# Designing a minibinder for a pyridoxamine 5'-phosphate oxidase family protein

The target is a pyridoxamine 5'-phosphate oxidase family protein from Actinomycetota.

Target sequence: MTVQTWLVDLSGDECARLLEAAVVGRLGVVIQGRPEIFPVSHVYDAESGSVAFPTGGHTKIHAALEWPWVAYEIDGLDESAETAWSVQVVGRAEEITDLELIERLSRLRAERVRWISGESVRWLRIVAVKVSGRRIQAVSPE

Starting binder sequence: HKKEELEKILEELKEALKMLNDFATINFKMQNRVLDFLIENLKKFIDEEEAKKIIDKVEEEFDKQRRELFKMYRELKEVIDEFEELAQ

Predicted structure:
């Protein structure tokens, strides 16, 4: 028996809601001409529409972001609803130098992941050029 | 009178917080510029391992400054939040 599935494009608002709800994603970067993927715990700043995450020291950031174009991906699977979805953000990574923003992001992160100790004062954000998402479902979107 | 004076004090504290944020922004950009320059150039003049040690120490001192600035920002913001409650 063949099971039919539908592939549906997500709206910008749906993508934003999924990015805000998610805590972990995959960051794709180019390092010395080669793609690499790192797991990242992010915060979504709805005011700027930016994905942000704390990072380590500047020396590693400098080497990793000589090519500043990045992709960020989140996804999920709900077996009971027979759905799977993904969201991708493509844009330029940049270090946040604004303490007001760093403080806001730190508070948002602390609210989401209370067991993580320590605070980072170095944050990257993705200035999005494209945000896209798709959902696979067994039920027709009609 | 009293409400107006509280509002004036709150305005001054918010301006100070903005000045602190502006200083931190410039300071972080300066730190990054110095570190970028050292990473790109220092190994041209000294042994690469020695260059790394110098860069690591400069970054450590810069990170201490960032932590202090973030602490100052948070403390002033807490004072502002307390005054906002009083001005309600």
């Amino acid at each position: 028996m063949t099971v039919q599935t539908w592939l549906v494009d997500l709206s910008g608002d749906e993508c934003a809601r999924l990015l805000e709800a998610a805590v972990v994603g995959r960051l794709g970067v180019v390092i010395q001409g080669r793609p690499e993927i790192f797991p990242v715990s992010h915060v979504y700043d709805a005011e700027s529409g930016s994905v942000a995450f704390p990072t380590g020291g500047h020396t590693k950031i400098h080497a990793a972001l000589e090519w500043p174009w990045v992709a960020y991906e989140i996804d999920g699977l709900d077996e009971s609803a027979e759905t799977a979805w993904s969201v991708q953000v493509v844009g330029r990574a940049e270090e946040i130098t604004d303490l007001e923003l760093i403080e806001r992001l730190s508070r948002l992160r602390a609210e989401r992941v209370r067991w993580i100790s320590g605070e980072s004062v170095r944050w990257l954000r993705i200035v999005a050029v494209k945000v896209s998402g798709r959902r696979i479902q067994a039920v027709s979107p009609e | 009178h009293k409400k107006e004076e509280l509002e004036k004090i709150l305005e001054e504290l918010k301006e100070a917080l903005k000045m602190l944020n502006d200083f931190a922004t410039i300071n972080f950009k300066m730190q990054n510029r110095v570190l970028d320059f050292l990473i790109e150039n220092l190994k041209k003049f000294i042994d690469e391992e020695e260059a790394k040690k110098i860069i690591d120490k400069v970054e450590e001192e810069f990170d201490k400054q960032r932590r202090e600035l973030f602490k100052m920002y948070r403390e002033l913001k807490e004072v502002i939040d307390e005054f906002e409650e009083l001005a309600q």

All structures here are computer models, and every effect on binding is predicted from them rather than measured.

## Contacts around target L99 and H58

What does N21->K + I55->Y do to the starting binder, the first template? Binder N21 hydrogen-bonds to target D98 and the backbone of L99 and E100, and rests against L99. Binder I55 only grazes target T59.

Result: Predicted binding is far weaker, and the candidate cannot be placed reliably on the target. Lysine may fit asparagine's hydrogen-bonding site poorly, but either swap could be responsible.

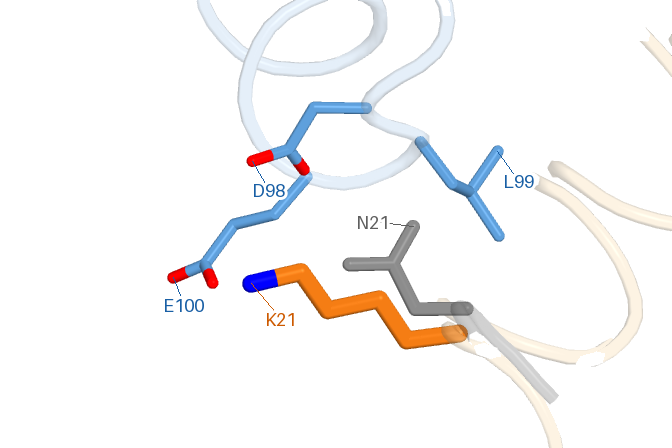
Binder N21->K beside target D98, L99 and E100, with the old side chain gray, the new one orange and target residues blue. These views use one predicted model apiece and draw its polar contacts as dashes; the text goes by what most predictions agree on, which may be fewer bonds.

How does A24->L + E59->P fare? Binder A24 touches target L99. Binder E59 lies against target G57 and H58, hydrogen-bonding to T59 and the H58 backbone.

Result: The modelled interface deteriorates sharply, leaving no dependable bound arrangement. Proline may distort the second helix, or leucine may crowd target L99.

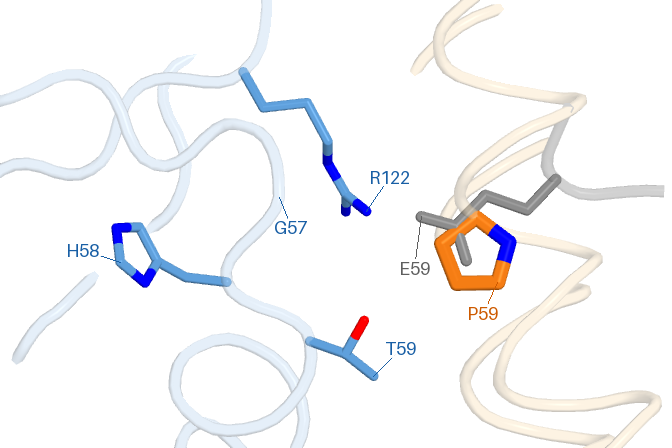
Binder E59->P with target G57, H58, T59 and R122.

## Facing target H62 and R122

What follows from D36->S + R66->E? Binder D36 hydrogen-bonds to target H58 and H62. Binder R66 forms a salt bridge with target E95 and touches V121 and the like-charged R122.

Result: Predicted binding is about the same, and the template stays. Binder S36 keeps the bond to target H62, and binder E66 pairs with target R122, while binder N21 loses some hydrogen bonding. Gains and losses may cancel.

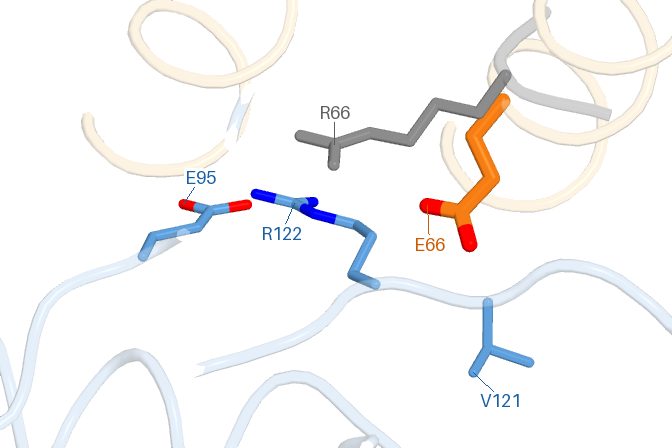
Binder R66->E with target E95, V121 and R122.

Does I39->L make a difference? Binder I39 sits against target H62.

Result: The modelled interface is essentially unchanged, so the swap is not kept. Leucine touches the same histidine, suggesting that either hydrophobic shape fits.

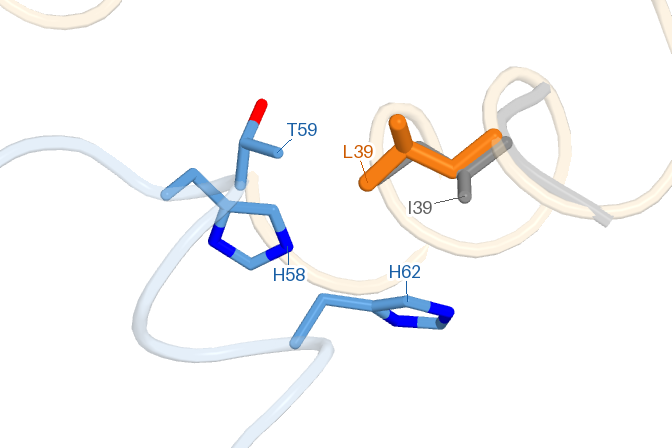
Binder I39->L with target H58, T59 and H62.

What about R66->H? The binder's arginine pairs with target E95 while lying against V121 and R122.

Result: Predicted binding is weaker. Histidine hydrogen-bonds to target R122 but gives up the salt bridge and packing. Unlike the earlier glutamate, it supplies no replacement charge pair, which may explain the loss.

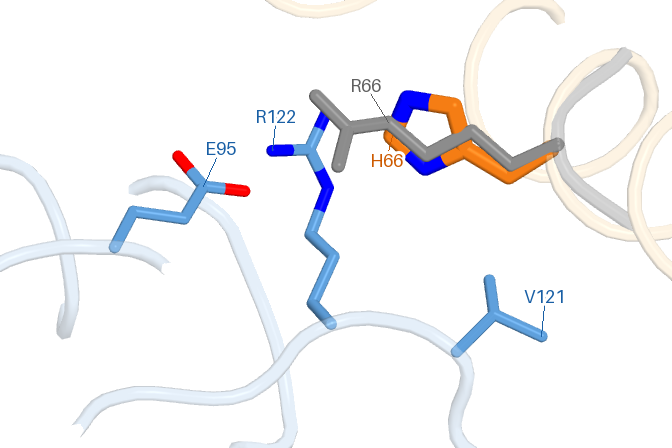
Binder R66->H with target E95, V121 and R122.

What happens with D36->L? Binder D36 leans on target H62 and hydrogen-bonds to both it and H58.

Result: The modelled interface deteriorates. Leucine touches target L65 instead, and binder N32 also loses its bond to target H58. A nonpolar contact probably cannot replace polar bonding to these histidines.

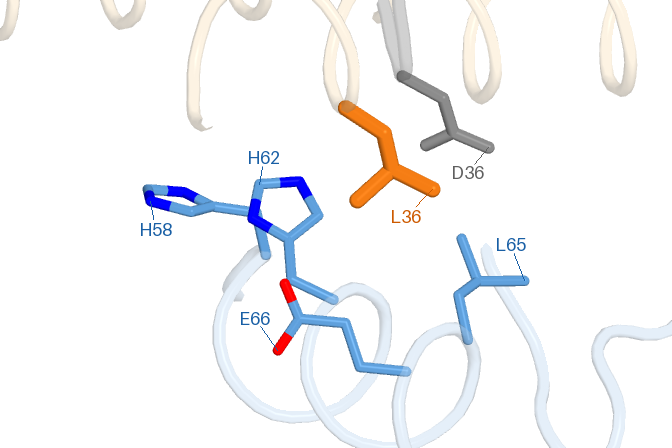
Binder D36->L with target H58, H62, L65 and E66.

## The target loop at T97

How does the binder respond to T25->H? Its T25 hydrogen-bonds to the backbone of target T97.

Result: Predicted binding is stronger, and this candidate becomes the template. Binder H25 bonds to the side chain of target T97. Elsewhere, binder N21, N32 and K77 gain contacts with target D98, R122 and E103 respectively, though some hydrogen bonds disappear. The benefit may combine histidine's longer reach with these wider adjustments.

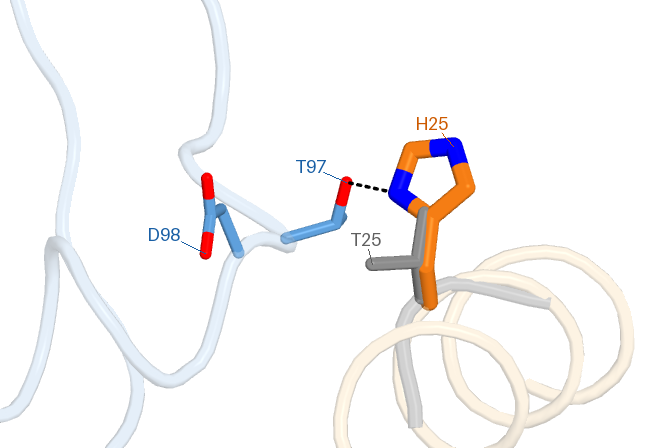
Binder T25->H with target T97 and D98.

What comes of K14->Q + H25->S? Binder K14 has no lasting target contact, while H25 bonds to target T97.

Result: This pair weakens predicted binding. Binder Q14 also lacks a steady partner, and S25 bonds to the target T97 backbone, as threonine did. Losing histidine is a plausible cause, though this candidate cannot separate the swaps.

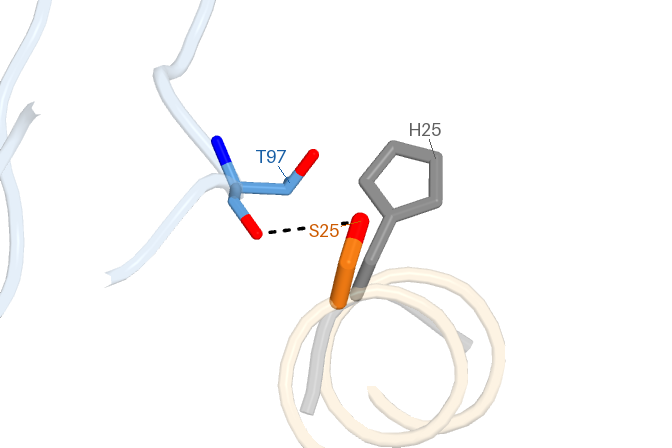
Binder H25->S with target T97.

And what does H25->S do alone? The binder histidine being replaced again bonds to target T97.

Result: Predicted binding is weaker here too, so H25 stays. Serine bonds to both the backbone and side chain of target T97, while binder N21 no longer packs against target D98. Histidine's size or shape therefore seems to matter beyond hydrogen bonding.

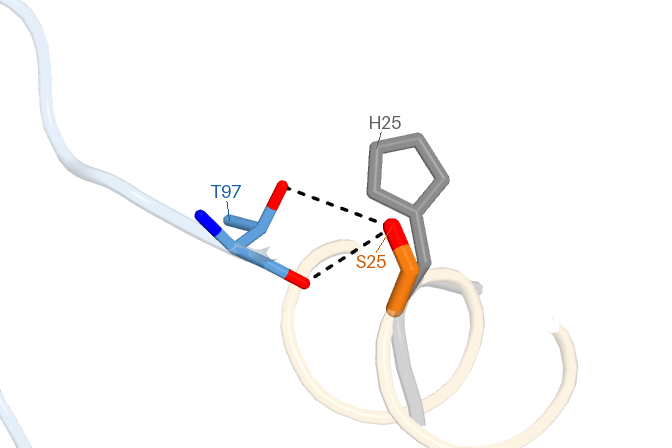
Binder H25->S beside target T97.

## The target helices at E103 and H62

What is the effect of K77->Y? Binder K77 rests on target E103, near the similarly positive R107.

Result: The modelled interface deteriorates. Tyrosine finds no stable contact. A flexible, positive lysine beside acidic target E103 may be worth more than relief from repulsion by R107.

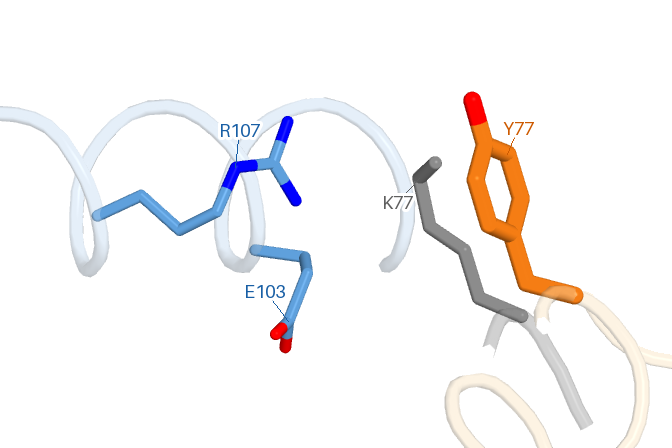
Binder K77->Y with target E103 and R107.

Does E40->T matter? Binder E40 lies against target H62.

Result: Predicted binding holds about level, and the template is retained. Threonine scarcely reaches the histidine, suggesting that this contact contributes little.

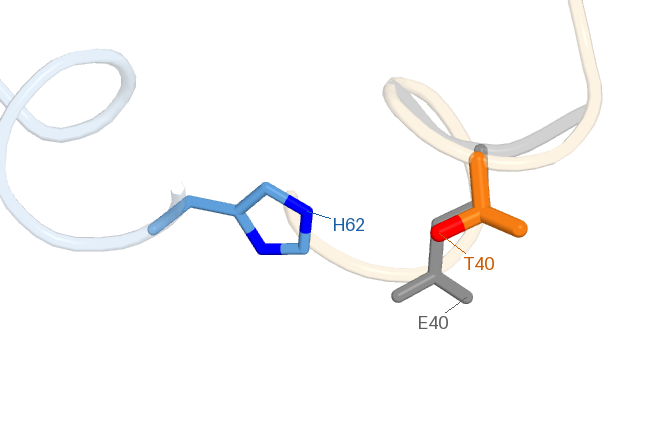
Binder E40->T with target H62.

How does L35->F + D36->E compare with the template? Binder L35 touches target H58, and binder D36 hydrogen-bonds to target H58 and H62.

Result: Weaker binding is predicted. Binder F35 still meets target H58, but binder E36 only brushes the histidines, and binder E40 loses contact with target H62. Glutamate's extra length may misplace the acidic group, although the bulkier phenylalanine could also contribute.

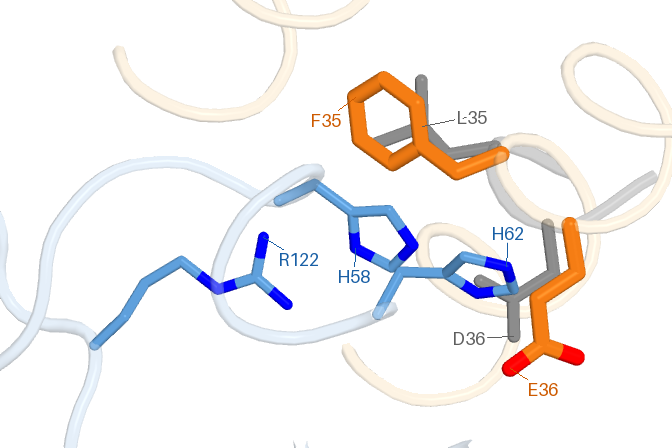
Binder L35->F + D36->E with target H58, H62 and R122.

## From target H58 to the E119 loop

Where does E59->D + R74->K lead? In the template, binder E59 touches target H58 and bonds to its backbone, while binder R74 only skims target E103.

Result: The modelled interface improves, and both swaps enter the template. Binder D59 keeps the contacts with target H58. Binder K74 forms a salt bridge with target E119, as arginine did in the starting design, and binder R67 gains a bond to that glutamate's backbone. Engaging this loop may explain the gain, but neither swap is tested alone.

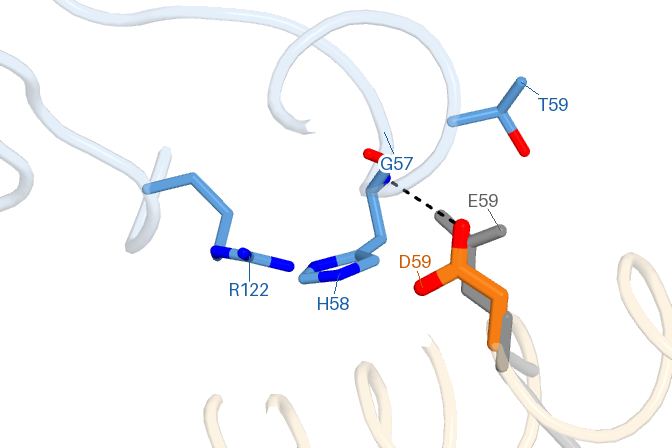
Binder E59->D with target G57, H58, T59 and R122.

What does D59->Y + R66->Y bring? Binder D59 bonds to the target H58 backbone. Binder R66 pairs with target E95 and touches V121 and R122.

Result: Predicted binding is much weaker. Binder Y59 lies against target G57, H58 and I61, while binder Y66 touches target V121 and R122 and bonds to the V121 backbone. However, the salt bridge and the bond to the H58 backbone are gone, and binder N32, L35 and D36 lose contacts with target H58. The bulky rings may disturb the fit around that histidine.

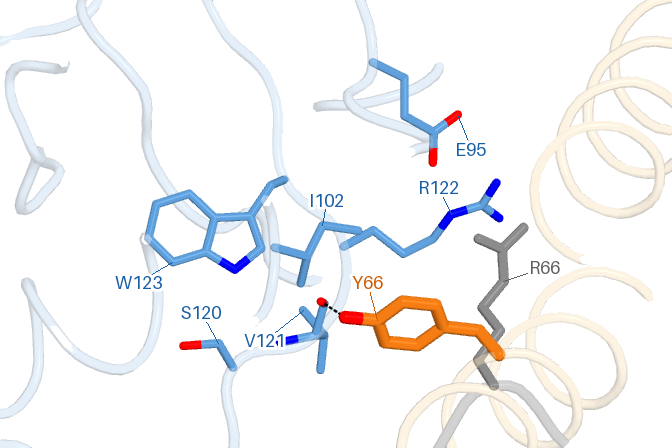
Binder R66->Y with nearby target residues including E95, V121 and R122.

## Beside target H62 and H58

What changes with E40->D + K52->E? Binder E40 touches target H62, while binder K52 has no consistent target partner.

Result: There is little change in predicted binding, and neither swap is kept. Binder D40 hydrogen-bonds to target H62 but sits near the negative target E66, effects that may offset each other. Binder E52 remains without a steady contact.

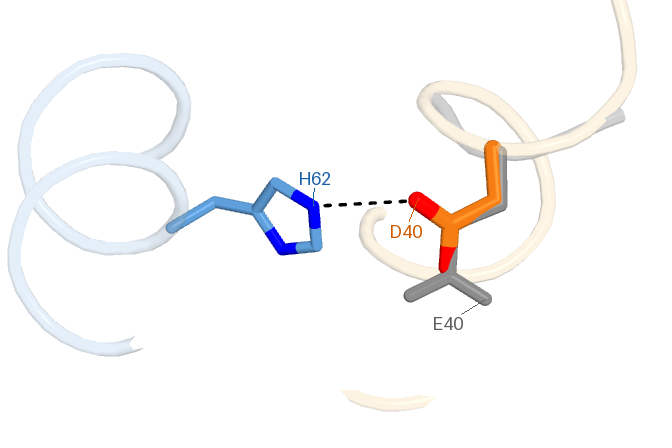
Binder E40->D with target H62.

How does L35->A play out? Binder L35 sits against target H58.

Result: The modelled interface deteriorates greatly. Alanine still touches the histidine, but binder F28 loses target L99, and binder R66 loses its salt bridge to target E95 and its packing against R122. Leucine's bulk probably helps seat the wider interface.

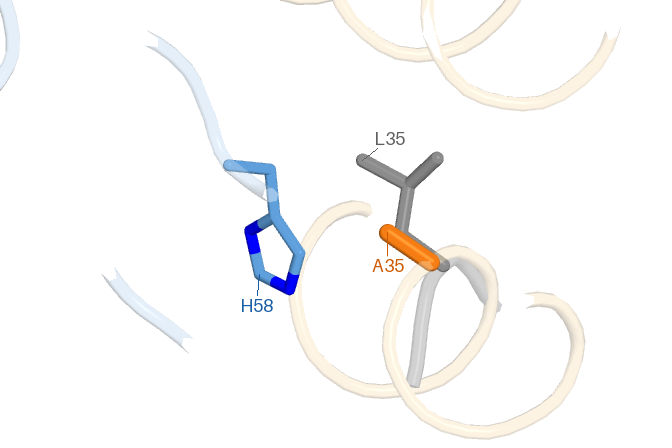
Binder L35->A with target H58.

## The whole interface

The best design carries T25->H + E59->D + R74->K, and its predicted binding is far stronger than that of the starting binder.

Final binder sequence: HKKEELEKILEELKEALKMLNDFAHINFKMQNRVLDFLIENLKKFIDEEEAKKIIDKVDEEFDKQRRELFKMYKELKEVIDEFEELAQ

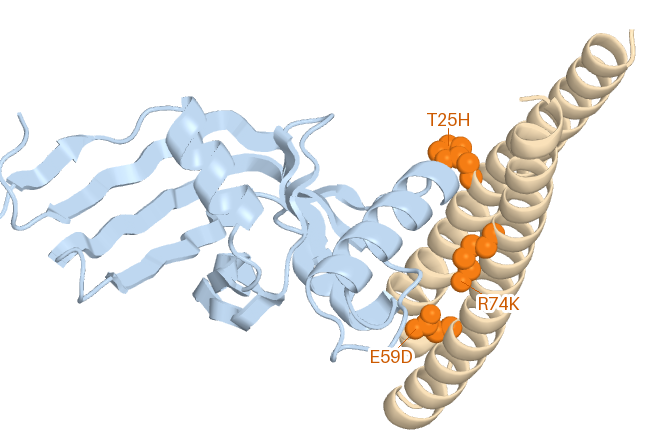
The final complex, with the target pale blue, the binder pale orange and side chains that differ from the start as orange spheres.

Along target T97 to E103, the predictions favor histidine over threonine or serine at binder position 25, and lysine over tyrosine at 77. Binder N21 supplies hydrogen bonds here, while the small A24 and aromatic F28, F70 and Y73 surround target L99, though none of these is tested individually.

At target H58 and H62, they favor a substantial hydrophobic side chain at binder position 35, such as leucine, and short hydrogen-bonding ones, as in binder N32, D36 and D59. Binder positions 39 and 40 tolerate modest changes. Charge pairs complete the modelled interface, joining binder R66 to target E95 and binder K74 to target E119.

The predictions argue against alanine at binder position 35, leucine at 36 and histidine at 66. With less certainty, because these swaps come in pairs, they also discourage lysine at 21, leucine at 24, glutamate at 36, proline or tyrosine at 59, and tyrosine at 66.